# Designing a minibinder for a bacterial XRE family regulator

The target is a bacterial DNA-binding transcriptional regulator of the XRE family.

Target sequence: MFNRIALLRHDRGLSRKDLAEAVDVNPQTIGYLERGDYKPSLELALKIASVFGVQVELVFSLQPFPSITDALRRAGEQP

Starting minibinder: SPYPPFTLEELLGALAEKYKRPFEARARRVSSPAARHRLESRFIDGMREDLAKVVPPAVLAKILPAHLRELLAEVVEFGRRQEQ

Folding the sequences together gives this model.
């Protein structure tokens, strides 16, 4: 399972502690989630996505997330 | 099509010409993570507007602010490599 937790958290200016408090988990759990060492329950994944205000599939994926540069390369090749 | 084709390198080059030096100049003068975050937010807002001129709305809608922060880092790095 792949995730964008660290990316989105930094974008909102949230510490691991801030996110952990918002979803009622230990800050160490956020650290494990970000590294991919811990797989969240569906409920926890939905809560995290809700904090970021995005759909859960923008935060977690079974497939690797494409990089922004890969996405833009494809956009430029398909006018 | 209103969106002419481009290579990634052409896009990064154009963005680097516009944003690299002004970003680096201002970034030297910020002393806190919060100030840096606000500086980055201003730059990514500008880049989003520029991308809107060259990518379809459906593509732009999938680009999060966090992606634009990543892009800003890539733009600066690309510009540094071009100057070597």
């Amino acid at each position: 399972m792949f995730n964008r937790i660290a990316l989105l958290r930094h974008d909102r200016g949230l510490s691991r502690k801030d996110l952990a408090e918002a979803v009622d988990v230990n800050p160490q759990t956020i650290g494990y989630l970000e590294r991919g060492d811990y797989k969240p329950s569906l409920e926890l994944a939905l809560k995290i996505a809700s904090v970021f205000g995005v759909q859960v599939e923008l935060v977690f994926s079974l497939q690797p997330f494409p990089s922004i540069t890969d996405a833009l390369r494809r956009a430029g090749e398909q006018p | 099509s209103p969106y002419p084709p481009f290579t990634l390198e052409e896009l990064l080059g154009a963005l680097a010409e516009k944003y690299k030096r002004p970003f680096e100049a201002r970034a030297r003068r910020v002393s806190s993570p919060a100030a840096r975050h606000r500086l980055e937010s201003r730059f990514i807002d500008g880049m989003r507007e520029d991308l809107a001129k060259v990518v379809p709305p459906a593509v732009l809608a999938k680009i999060l602010p966090a992606h634009l922060r990543e892009l800003l880092a890539e733009v600066v790095e690309f510009g540094r490599r071009q100057e070597q």

All structures and changes in binding described here are computed, not measured.

## Helix 4 and the N-terminal region

Trial 1. Binder L8, in helix 1, rests against target T69 and R73, and binder A66, in helix 4, against target L7 and D11. Is the L8K/A66P variant predicted to bind more strongly?

Prediction: No, more weakly, and no reliable complex emerges. Lysine may disrupt a hydrophobic contact or proline may distort the helix, but their effects cannot be separated.

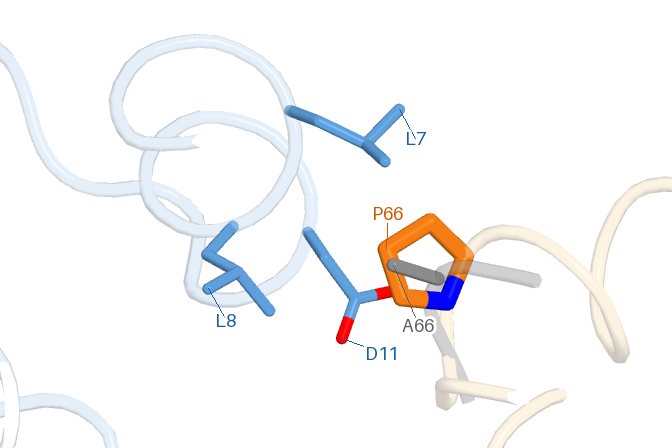
A66P near target L7, L8 and D11, with the old side chain gray, the new one orange and target residues blue. In every panel, a dashed line is a polar contact in that particular model; some don't hold up in repeat predictions, and the text doesn't count them.

Trial 2. Binder P5, in the N-terminal loop, grazes target G76, and binder P65, in helix 4, grazes target D11. Is binding preserved, improved or reduced by P5R with P65H?

Prediction: Improved, making this the current lead. R5 hydrogen-bonds to the backbone of target E77 and lies against P79, while H65 hydrogen-bonds to target D11. Binder L64 also gains contacts with target R4 and L8, and the binder's A66 backbone bonds to D11. Both new side chains offer hydrogen-bond donors that proline lacks, so either may contribute.

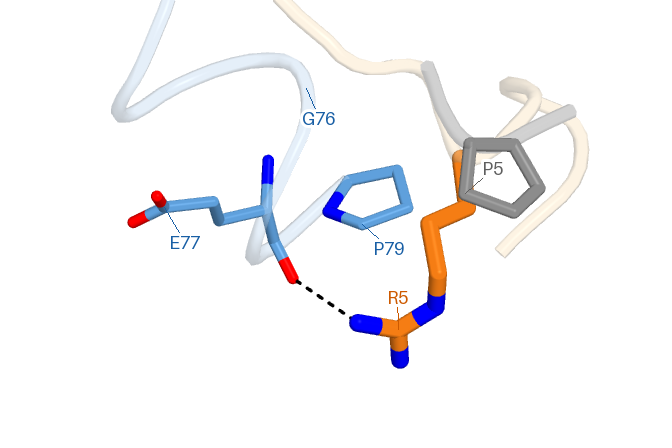
P5R beside target G76, E77 and P79.

Trial 3. Binder R5 now contacts the target's E77 backbone and P79. Does R5H leave binding unchanged?

Prediction: Yes, roughly, and the current lead stays. Histidine keeps the P79 contact without the hydrogen bond, suggesting that this bond is dispensable.

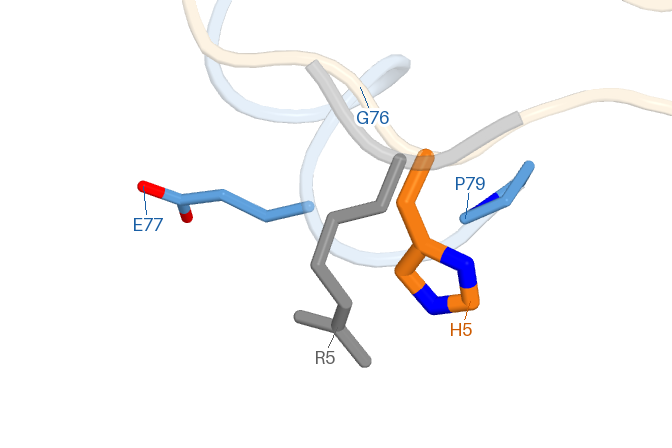
R5H beside target G76, E77 and P79.

Trial 4. Binder F6, in the N-terminal loop, lies against target G76, with a hydrogen bond between their backbones. Binder R69, in helix 4, forms a salt bridge with target D11. Are F6Y and R69M together likely to help or hurt?

Prediction: They likely hurt, and the binder cannot be placed with confidence. Methionine cannot form the salt bridge, a plausible cause, though tyrosine's added hydroxyl could also matter.

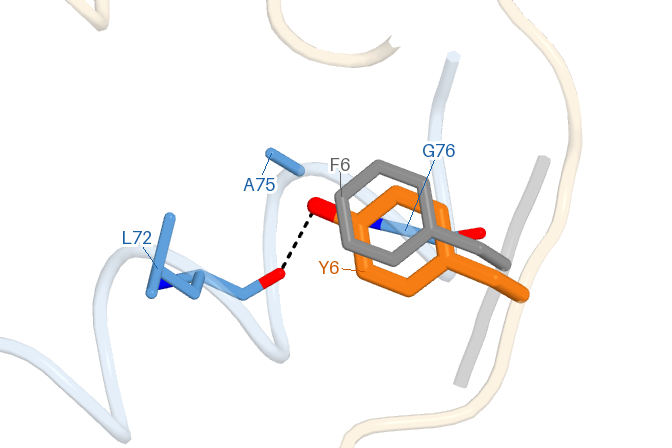
F6Y near target L72, A75 and G76.

Trial 5. Binder Y3, in the same loop, brushes target P79, while binder R69 pairs with target D11. Is the Y3I/R69Y variant predicted to bind more strongly?

Prediction: No, far more weakly, again without a dependable binding geometry. Both R69 replacements remove the charge facing D11, which points to the salt bridge, but neither is tested alone.

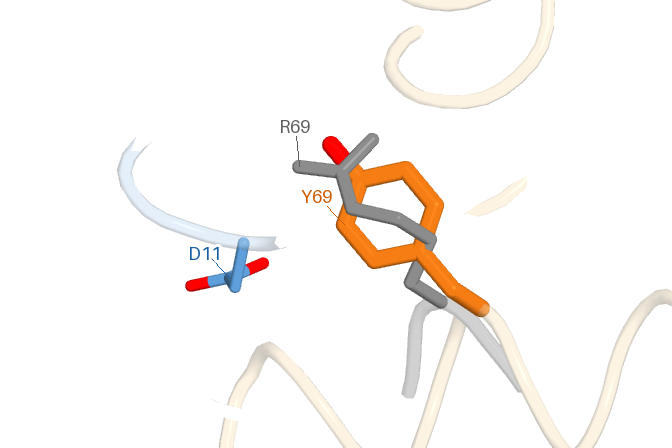
R69Y opposite target D11.

Trial 6. Binder Y3 has only its light contact with target P79. Is binding preserved, improved or reduced by Y3F?

Prediction: Preserved, and the current lead stays. Phenylalanine brushes P79 just as lightly, so the hydroxyl appears to add little.

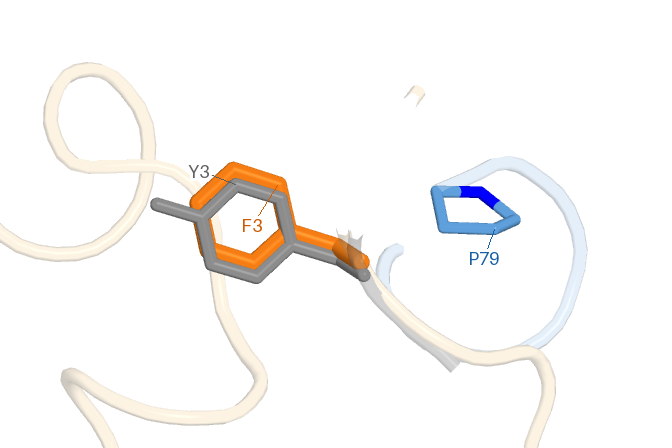
Y3F beside target P79.

Trial 7. S1, at the binder's tip, hydrogen-bonds to the backbone of target P79. Does S1W leave binding unchanged?

Prediction: No, binding goes down. Tryptophan lies against target Q78 and P79, and binder V55 gains contact with target A75, but the hydrogen bond disappears. Packing on a probably mobile target tail may be poor compensation.

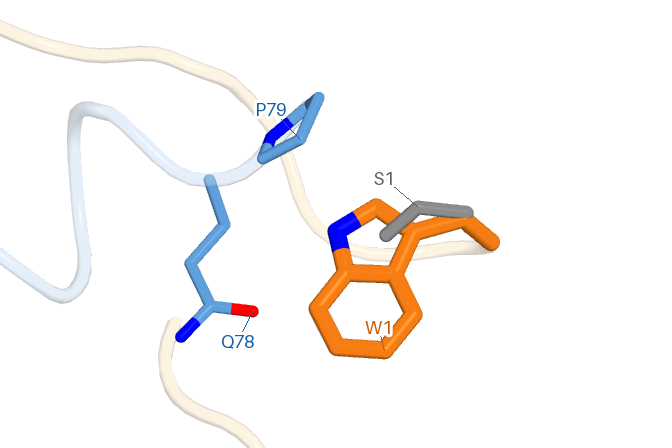
S1W beside target Q78 and P79.

## Helix 3, helix 4 and nearby loops

Trial 8. Binder V59, in helix 3, skims target A75. Binder A66 contacts target L7 and D11, bonding to D11 through its backbone. Would V59Q with A66M be expected to help or hurt?

Prediction: The pair likely hurts. Q59 sits more firmly on A75 and M66 still touches L7 and D11, but binder positions 65 and 66 both lose their hydrogen bonds to D11. Methionine's bulk may displace them, although V59Q could share responsibility.

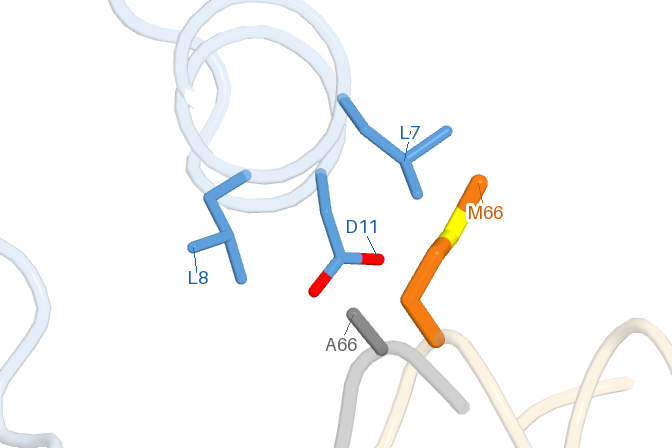
A66M near target L7, L8 and D11.

Trial 9. In the loop before helix 3, binder V55 just reaches target L72, and binder P56 has no lasting target contact. Is the V55I/P56S variant predicted to bind more strongly?

Prediction: Yes, and it becomes the current lead. I55 still only grazes L72 and S56 makes no stable contact, so the contacts do not explain the gain. The loop's shape or flexibility may change.

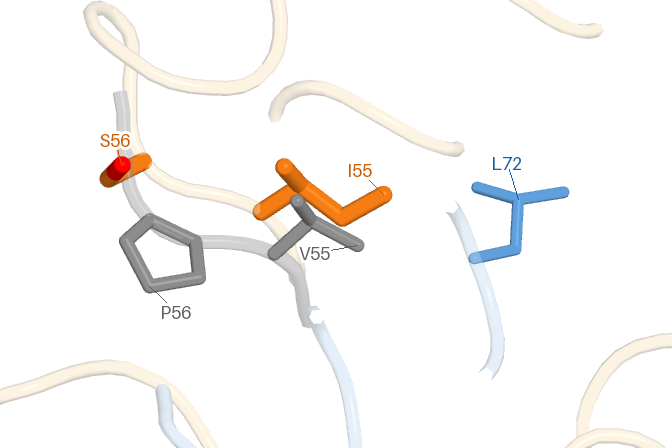
V55I and P56S, with target L72.

Trial 10. Binder H67, in helix 4, hydrogen-bonds to target R4 and rests against both R4 and I68. Is binding preserved, improved or reduced by H67D?

Prediction: Greatly improved, giving a new current lead. Aspartate forms a salt bridge with R4 and keeps the I68 contact. This lone mutation probably helps by placing a negative charge opposite the arginine's positive one.

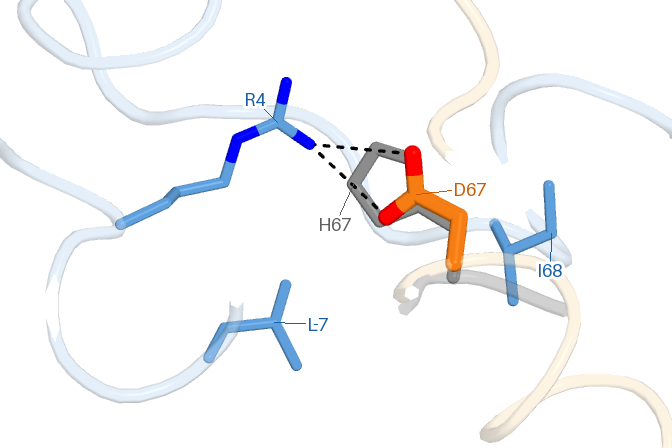
H67D near target R4, L7 and I68.

Trial 11. In helix 4, binder A66 contacts target L7 and D11, and binder E70 contacts target I68. Does A66H with E70R leave binding unchanged?

Prediction: No, binding drops sharply. H66 touches only L7, and R70 hardly reaches I68. Binder K62 gains contact with target L58, but binder L64 loses it, and binder H37, in helix 2, lets go of target D11. Added bulk at 66 or the charge reversal at 70 may shift the binder.

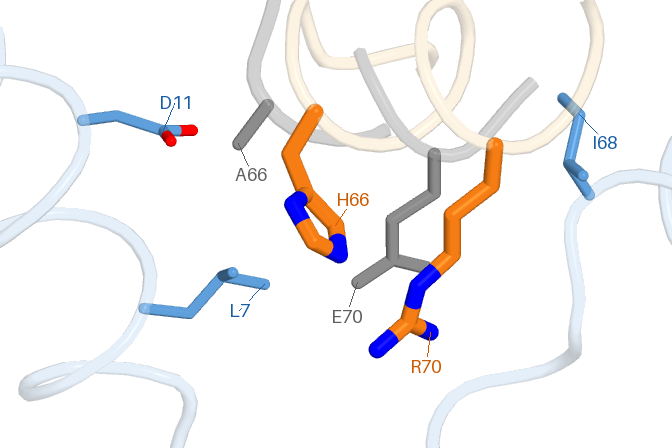
A66H and E70R near target L7, D11 and I68.

Trial 12. Binder I63, in the loop before helix 4, sits against target I68. Is I63M likely to help or hurt the interaction?

Prediction: It likely hurts, even though methionine reaches target A71 and L72 as well as I68. The contacts offer no clear explanation; perhaps branched isoleucine holds the loop more firmly than flexible methionine.

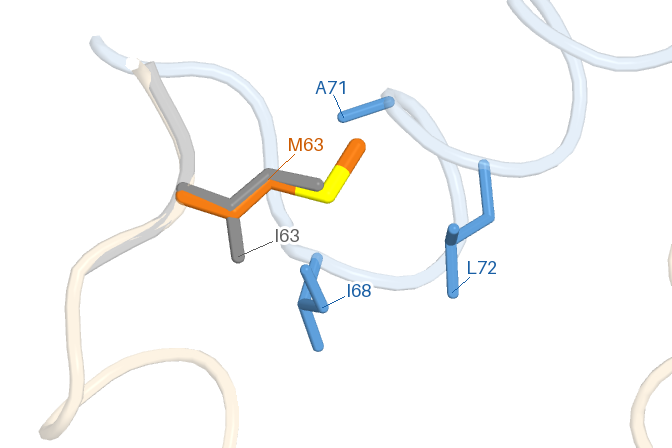
I63M beside target I68, A71 and L72.

## Contacts with target T69, R4 and D11

Trial 13. Binder L8 rests against target T69 and R73, while binder E74, in helix 4, brushes target T69. Is the L8E/E74Q variant predicted to bind more strongly?

Prediction: No, much more weakly. E8 hydrogen-bonds to T69 but loses R73 and sits near target D70, another negative charge. Q74 only grazes target I68 and T69, and binder L64 loses target R4 and L58. Charge repulsion and lost hydrophobic packing are plausible causes, though neither mutation is isolated.

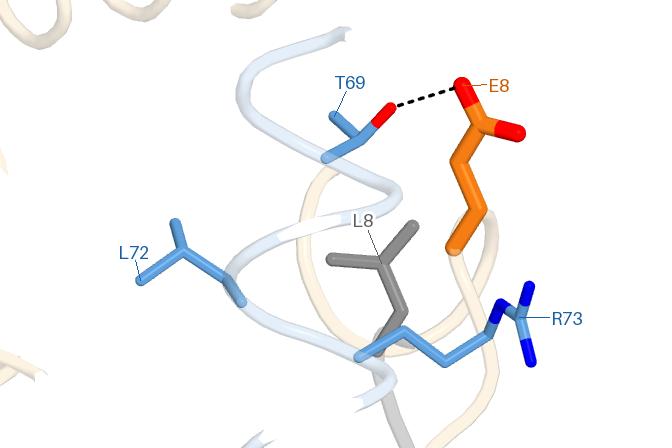
L8E near target T69, L72 and R73.

Trial 14. Binder A66 contacts target L7 and D11, and binder D67 pairs with target R4 while touching I68. Is binding preserved, improved or reduced by A66Y with D67V?

Prediction: Greatly reduced. Y66 hydrogen-bonds to target R4 and spreads across L7, L8 and D11. However, V67 keeps only the I68 contact, and binder H65 no longer rests on D11. The missing salt bridge is a likely cause, possibly compounded by crowding at 66.

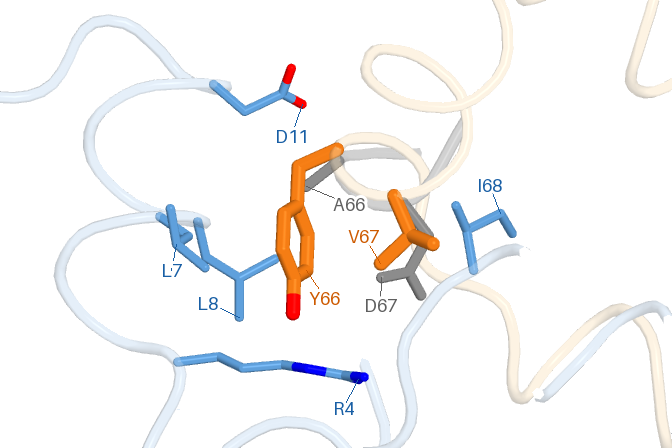
A66Y and D67V near target R4, L7, L8, D11 and I68.

Trial 15. Binder L8 contacts target T69 and R73, and binder H65 hydrogen-bonds to target D11. Does L8Y with H65R leave binding unchanged?

Prediction: No, binding falls steeply. Y8 adds a hydrogen bond to T69 and contact with target L72, but R65 scarcely touches D11, and binder H37 loses its packing there. Despite its complementary charge, arginine may fit less well than histidine; tyrosine's bulk could also contribute.

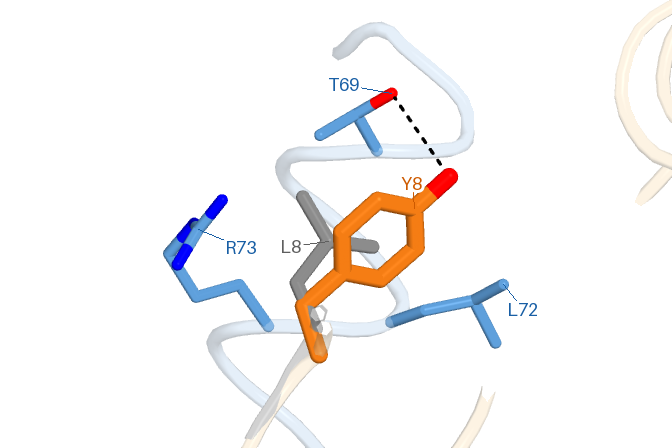
L8Y near target T69, L72 and R73.

Trial 16. Binder D67 forms a salt bridge with target R4 and contacts target I68. Would D67Y alone be expected to help or hurt?

Prediction: It likely hurts a great deal. Tyrosine hydrogen-bonds to target R4 and the target's P66 backbone, and lies against R4, L7 and I68. These contacts apparently cannot replace the charge pair, consistent with histidine and valine also faring worse than aspartate here.

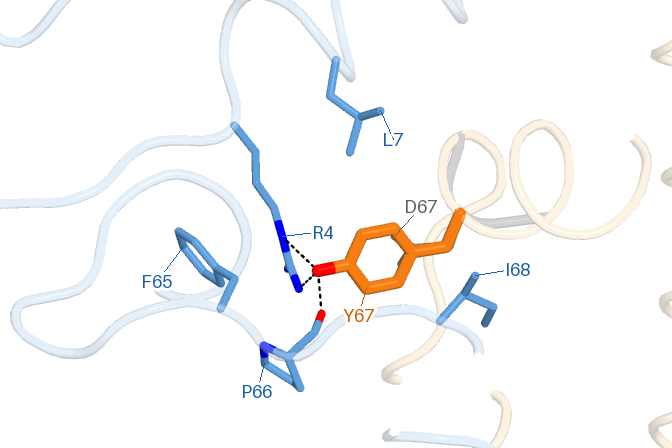
D67Y near target R4, L7, F65, P66 and I68.

Trial 17. Binder L64, in the loop before helix 4, nestles among target R4, L8, V54 and L58. Is the L64R variant predicted to bind more strongly?

Prediction: No, far more weakly. Arginine retains only a glancing contact with L58, and neighboring binder H65 loses its hold on target D11. A positive charge probably suits neither this largely hydrophobic patch nor the nearby target R4.

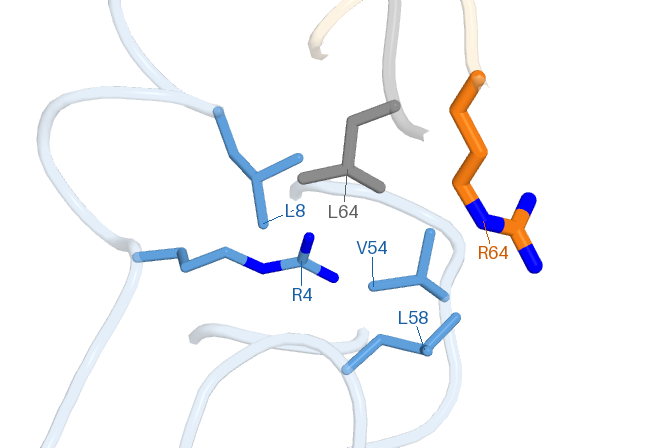
L64R near target R4, L8, V54 and L58.

## What this target wants from a binder

The best design comes from trial 10 and carries P5R, V55I, P56S, P65H and H67D. It has a confidently modelled interface and is predicted to bind far better than the starting design.

Final sequence: SPYPRFTLEELLGALAEKYKRPFEARARRVSSPAARHRLESRFIDGMREDLAKVISPAVLAKILHADLRELLAEVVEFGRRQEQ

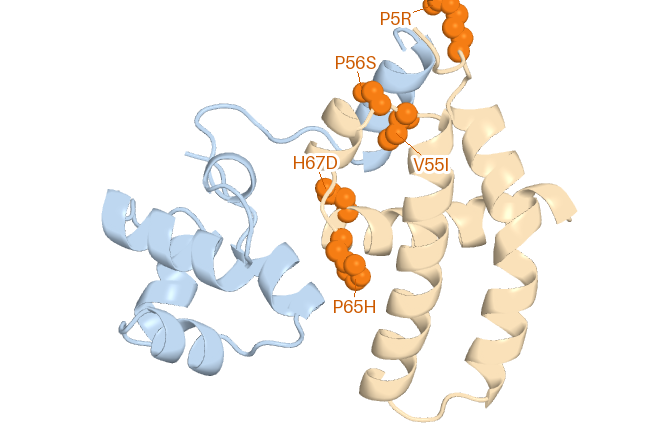
The final complex, with the target pale blue, the binder pale orange and side chains that differ from the start as orange spheres.

The predictions most clearly favor a negative charge at binder position 67, opposite target R4, and a hydrophobic leucine at 64, against target L8, V54 and L58. Around target D11 they favor histidine at 65, a small residue at 66 and arginine at 69, although that evidence comes from paired mutations.

Binder I63, E70 and L71 cover target I68, with isoleucine preferred to methionine at 63. Binder L11 and L71 meet target L72, and leucine appears to suit position 8, against target T69 and R73. Binder H37 also contacts target D11, and F6 meets target G76, while positions 3 and 5 tolerate some change.

The predictions argue against removing either salt bridge, putting charge at 8 or 64, and enlarging 66. They also discourage adding bulk merely to touch more of the target: W1, M63 and Y67 each reach more target residues, yet each is predicted to weaken binding.